User: The binder covers a surface of bacterial arsenate reductase ArsC made mostly of loops, with acidic side chains among hydrophobic ones. It is a 92-residue minibinder.

Target: MAKLLFLCIENANRTQMAEAFAKIYGGDHVEVYSAGINPVEAVNPVAVEAMKELGYDISEQLPTFINELPDVEFDYVVNMGIGYEYTSIPAKNRLEWDLPNPKELDLKEYRKVRDLIEGNVKILVNKLEPAKD

Starting binder: SSEEMQIAKKAFRKKRRRMRSGENPKEVIEELFKELKEKLPEFNDFFDEMEKEFNDLVEEYGDDGSPKFNKKLYQFFGVLAKKALRLIKKNQ

How should I read the outcomes?

Expert: Every structure and outcome here comes from computation, and none is measured. Each variant is built on the running best and compared with it. Edited residues belong to the binder, and the residues they contact belong to the target.

User: The first variant combines R13Y and Y74F. R13 in helix 1 rests against the target's E41, and Y74 in helix 4 against F65 and N67. What happens?

Expert: Predicted affinity rises, making this the running best. Y13 covers V40 as well as E41, while F74 keeps the same partners. The binder's R20 gains a hydrogen bond to I37's backbone, though its R17 and K82 lose polar contacts. Broader packing by Y13 may help, but neither edit is isolated.

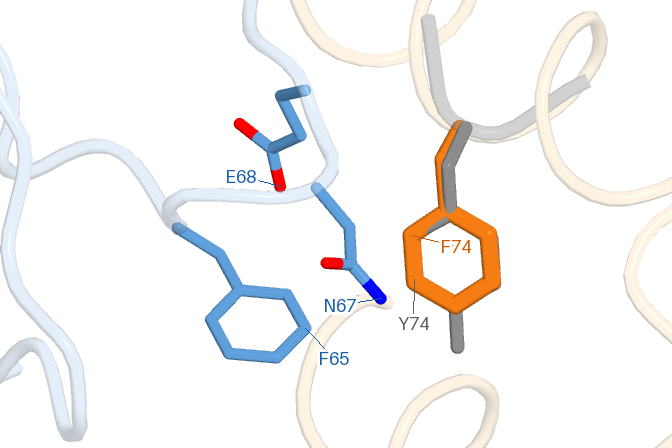
Y74F beside the target's F65, N67 and E68, with the old side chain gray, the new one orange and target residues blue. Each close-up shows one of several predicted models, with close polar atoms joined by dashes; a bond that most other predictions lack is treated as absent in the text.

User: K89 in helix 4 forms salt bridges with D57 and E60 and a hydrogen bond to D57's backbone. What about K89N?

Expert: Predicted affinity holds steady, so the lysine stays. N89 only lies against E60, suggesting that those polar contacts are dispensable, perhaps because water competes for them.

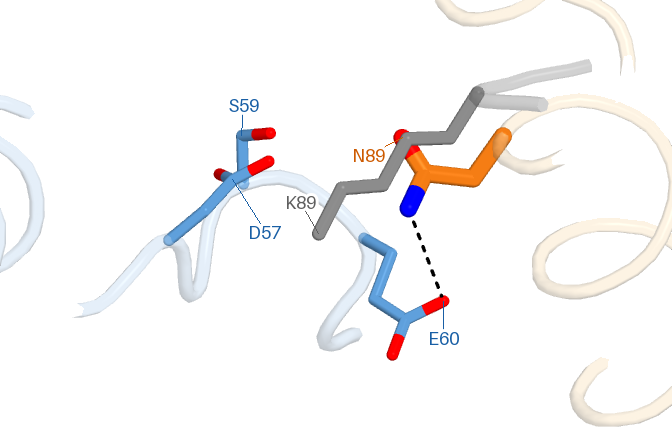
K89N with the target's D57, S59 and E60.

User: And Y13F with R20Q? Y13 covers V40 and E41. R20, also in helix 1, touches F65 and hydrogen-bonds to N38 and I37's backbone.

Expert: The score is essentially unchanged, and neither edit is kept. F13 packs as tyrosine does, while Q20 retains only F65. Neither the hydroxyl nor R20's hydrogen bonds appear essential.

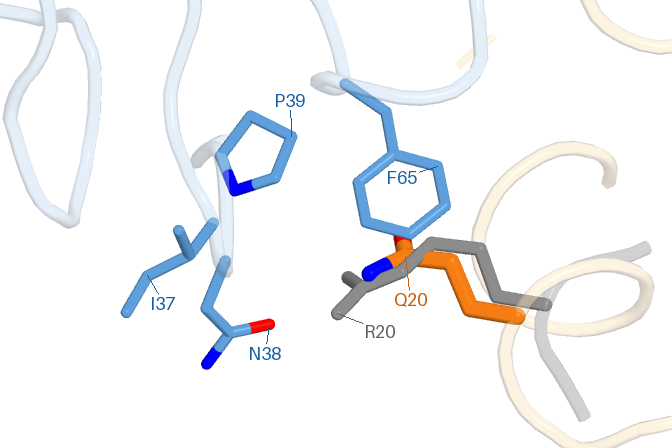
R20Q with the target's I37, N38, P39 and F65.

User: R16 in helix 1 pairs with E68 and hydrogen-bonds to P63's backbone. What does R16E do?

Expert: It is predicted to impair binding severely, and the binder has no reliable placement. Glutamate cannot donate that hydrogen bond and would probably repel E68.

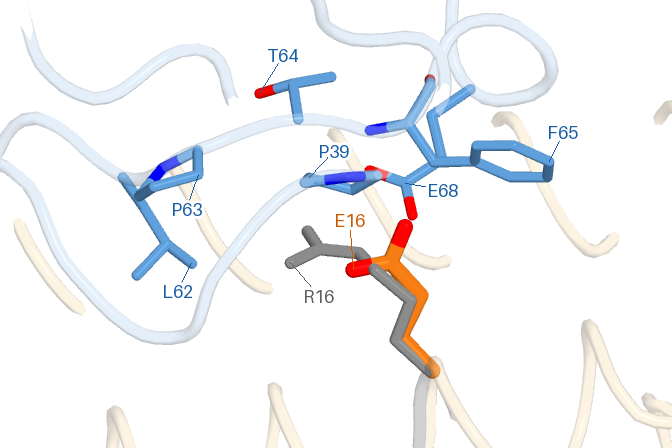
R16E laid onto the earlier design's pose, near the target's P63, F65 and E68.

User: Next come K10R and F74L. K10 in helix 1 only grazes E41, while F74 sits against F65 and N67.

Expert: Predicted affinity stays level, so neither is adopted. R10 forms a salt bridge with E41, and the smaller L74 loses F65. A gain and a loss may cancel.

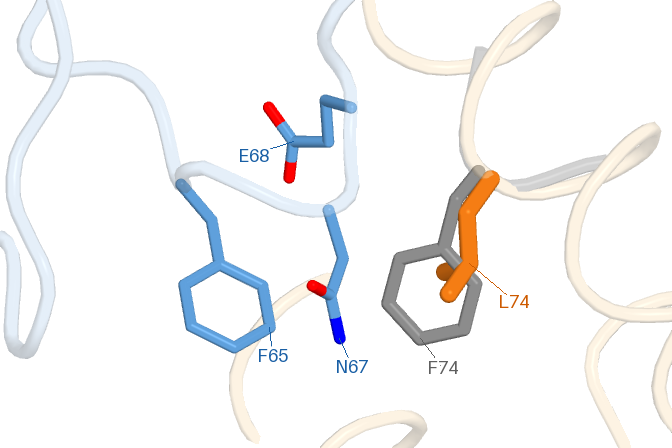
F74L with the target's F65, N67 and E68.

User: What about K89R, replacing the lysine that bridges D57 and E60?

Expert: This variant is inferior by the score. R89 merely brushes E60 despite keeping the charge. Asparagine also gives up the salt bridges without a penalty, so lost contacts don't explain this; the bulkier group may fit poorly.

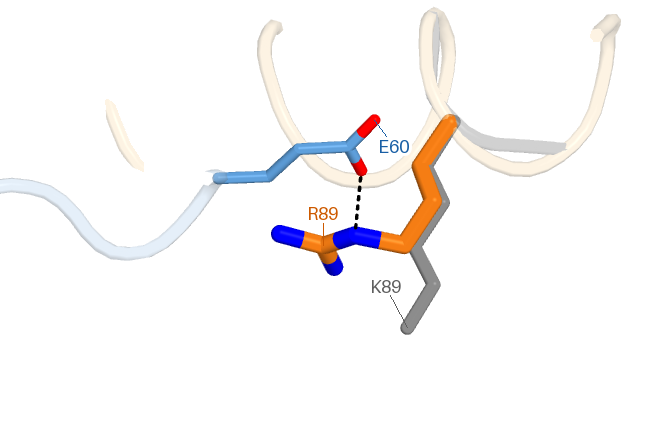
K89R near the target's E60, with the old binder laid onto the new pose.

User: L85 in helix 4 leans on the target's L62. How does L85I fare?

Expert: It is predicted to stabilize the complex and joins the running best. I85 touches both L62 and E60, while the binder's K89 trades its E60 salt bridge for a hydrogen bond to S59. Branching nearer the backbone probably suits this spot.

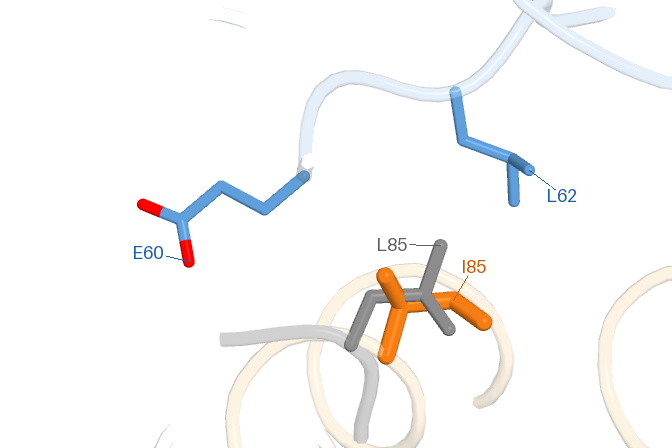
L85I with the target's E60 and L62.

User: Now Y13N with R16Y. Y13 covers V40 and E41, and R16 contacts P63, F65 and E68.

Expert: Predicted affinity falls sharply, and the docking becomes uncertain. The pair removes both a ring and the charge facing E68, and either loss could be responsible.

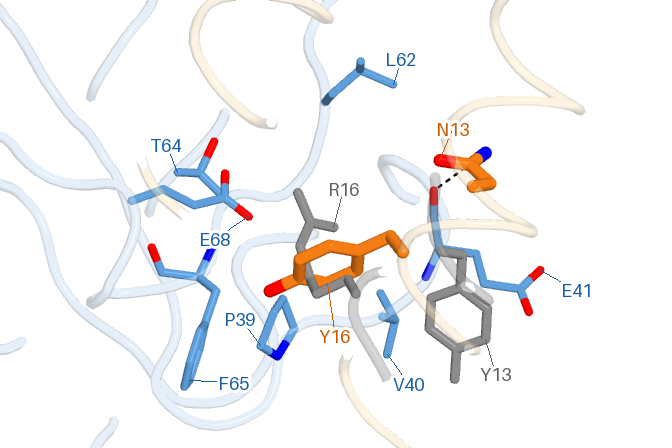
R16Y and Y13N with target residues including V40, E41, F65 and E68.

User: F43, in a binder loop, makes no lasting target contact. What about F43Y?

Expert: Predicted affinity barely moves, and the edit is dropped. Y43 also stays clear of the target, so its hydroxyl has no partner there.

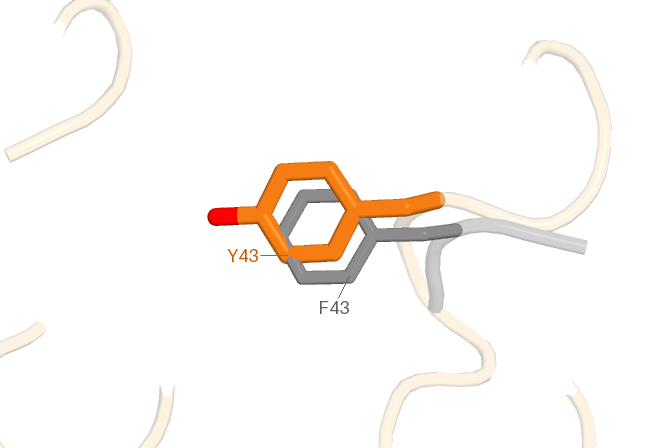
F43Y, with no target residue close enough to draw.

User: Then R20K with K82R? R20 contacts I37, N38 and F65, and K82 in helix 4 just grazes T64.

Expert: Predicted affinity decreases. K20 keeps N38 and F65 but loses I37, and R82 settles against Y33. The binder's Q75 also loses hydrogen bonds to L69 and D71. Since glutamine at 20 loses I37 too without apparent cost, the wider rearrangement may matter more.

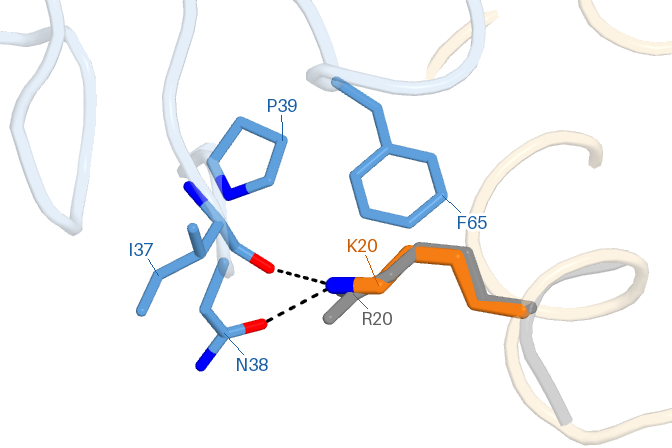
R20K with the target's I37, N38, P39 and F65.

User: What about R20Y with F74L? Both original residues touch F65, with R20 also bonding to I37 and N38, and F74 touching N67.

Expert: Together they are predicted to destabilize the complex greatly. Y20 keeps I37 and F65 but loses N38, and L74 retains only N67. F74L is tolerated alongside K10R, so suspicion falls on the rigid ring at 20, without proof.

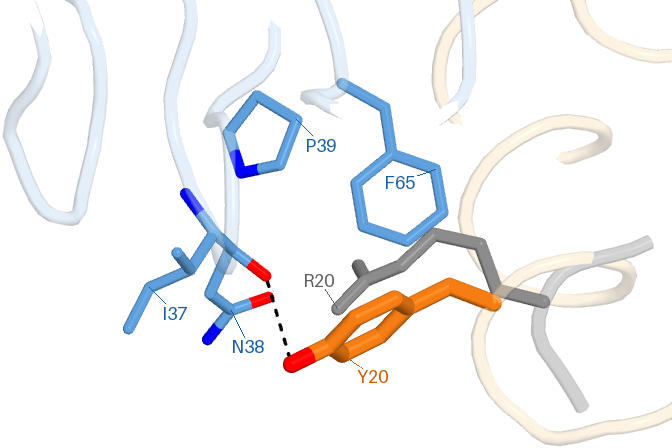
R20Y with the target's I37, N38, P39 and F65.

User: Next is K10R with R17Q. K10 skims E41, and R17 in helix 1 has no consistent partner.

Expert: This pair is superior by the score and becomes the running best. R10 lies along E41 and forms a salt bridge, while Q17 lightly touches P39. The bridge plausibly helps, but it also appears in the neutral variant with F74L, so R17Q may contribute.

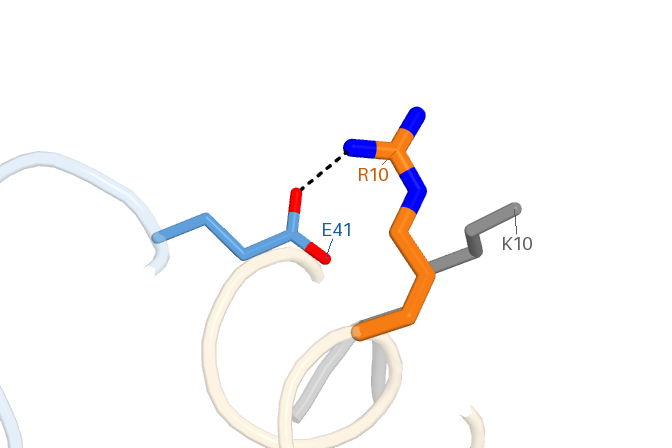
K10R with the target's E41.

User: And R20W with F74N? R20 engages I37, N38 and F65, and F74 rests on F65 and N67.

Expert: Predicted affinity falls steeply. W20 keeps only F65, and N74 only N67. A bulky ring beside the target's loop and lost hydrophobic cover on F65 could both hurt.

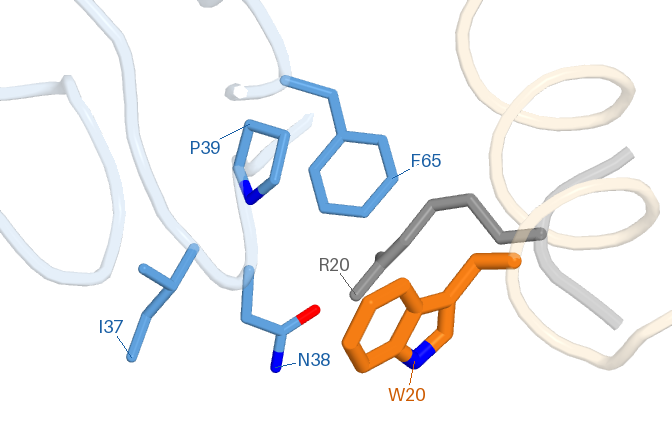
R20W with the target's I37, N38, P39 and F65.

User: What of K9L with R20F? K9 in helix 1 hydrogen-bonds to S59's backbone and touches L62, while R20 has the same three partners.

Expert: They are predicted to impair binding heavily. L9 only brushes E41, A42 and L62, and F20 retains just F65. Neither side chain can hydrogen-bond. The pattern suggests rings fit badly at 20, although each comes with a second edit.

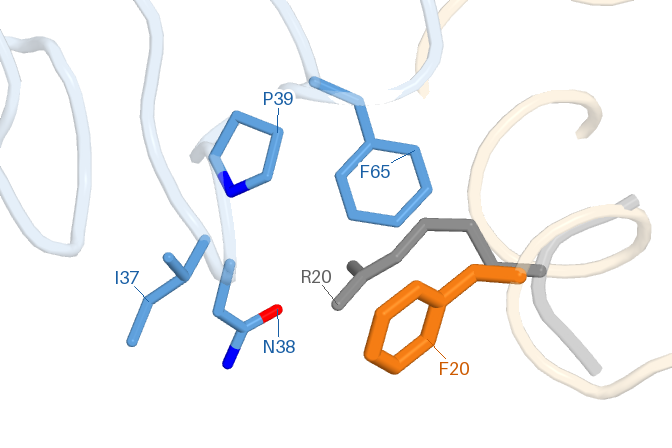
R20F with the target's I37, N38, P39 and F65.

User: Y13 covers V40 and E41, and F77 in helix 4 lies against E68. What about Y13A with F77E?

Expert: The variant is far inferior by the score, with no dependable binding pose. Alanine likely leaves V40 uncovered, and glutamate would put like charges together at E68. Their effects cannot be separated.

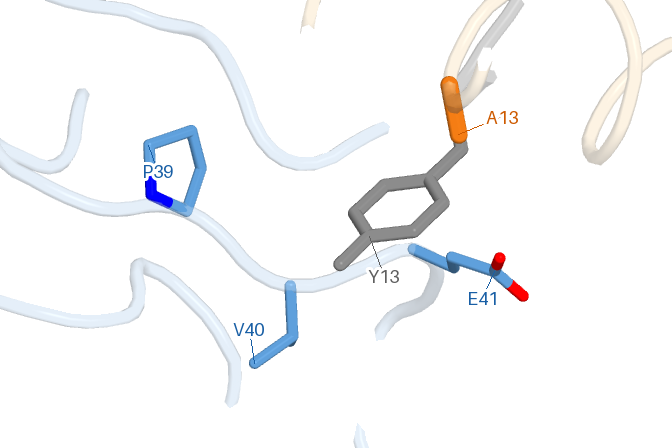
Y13A with the target's P39, V40 and E41.

User: The binder's E59 in helix 3 has no stable target contact. What does E59K do?

Expert: Predicted affinity is much the same, and the edit is not kept. K59 finds no partner either, so added positive charge seems to offer little away from the interface.

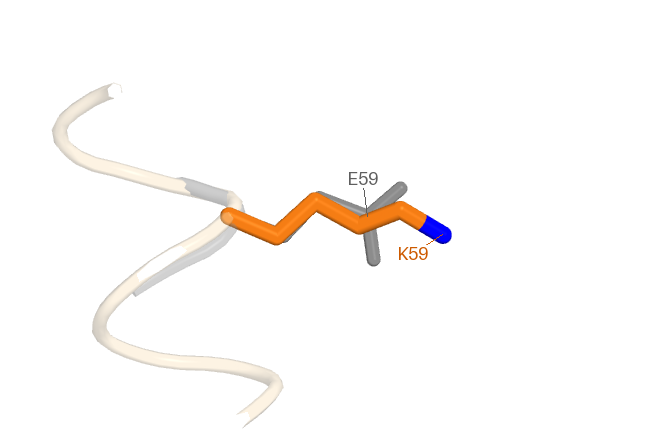
E59K, with no target residue near enough to draw.

User: Which design comes out best overall?

Expert: The one carrying K10R, R13Y, R17Q, Y74F and L85I. It is far superior to the start by the score, with a confidently modelled interface.

Final binder: SSEEMQIAKRAFYKKRQRMRSGENPKEVIEELFKELKEKLPEFNDFFDEMEKEFNDLVEEYGDDGSPKFNKKLFQFFGVLAKKAIRLIKKNQ

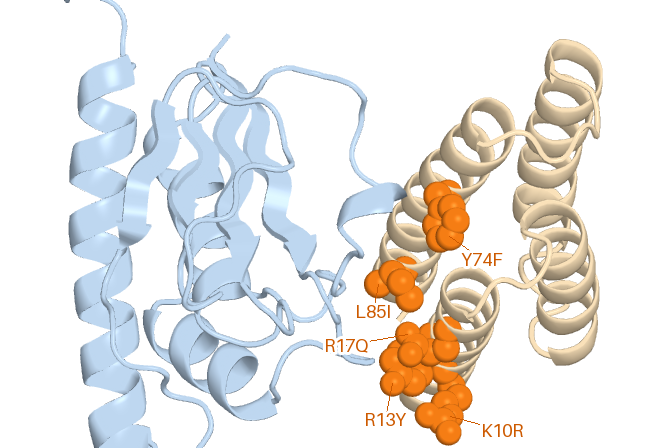
The final complex, with the target pale blue, the binder pale orange and side chains that differ from the start as orange spheres.

User: What does this target want from a binder?

Expert: The predictions favor positive side chains placed at its acidic residues. On helix 1, that means R16 at E68 and P63's backbone, with the clearest support, and probably R10 at E41. They also favor an aromatic ring at 13 over V40, and a slender polar residue at 20, arginine or glutamine, beside the N38 loop. K9 adds a hydrogen bond to S59.

On helix 4, they favor isoleucine at 85 against L62 and E60. F74 on F65 and F77 on E68 are reasonable to keep, though the evidence comes from paired edits. Position 89 accepts lysine or asparagine.

They disfavor glutamate at 16 and arginine at 89 and, less certainly, acid at 77, small residues at 13 and aromatic rings at 20.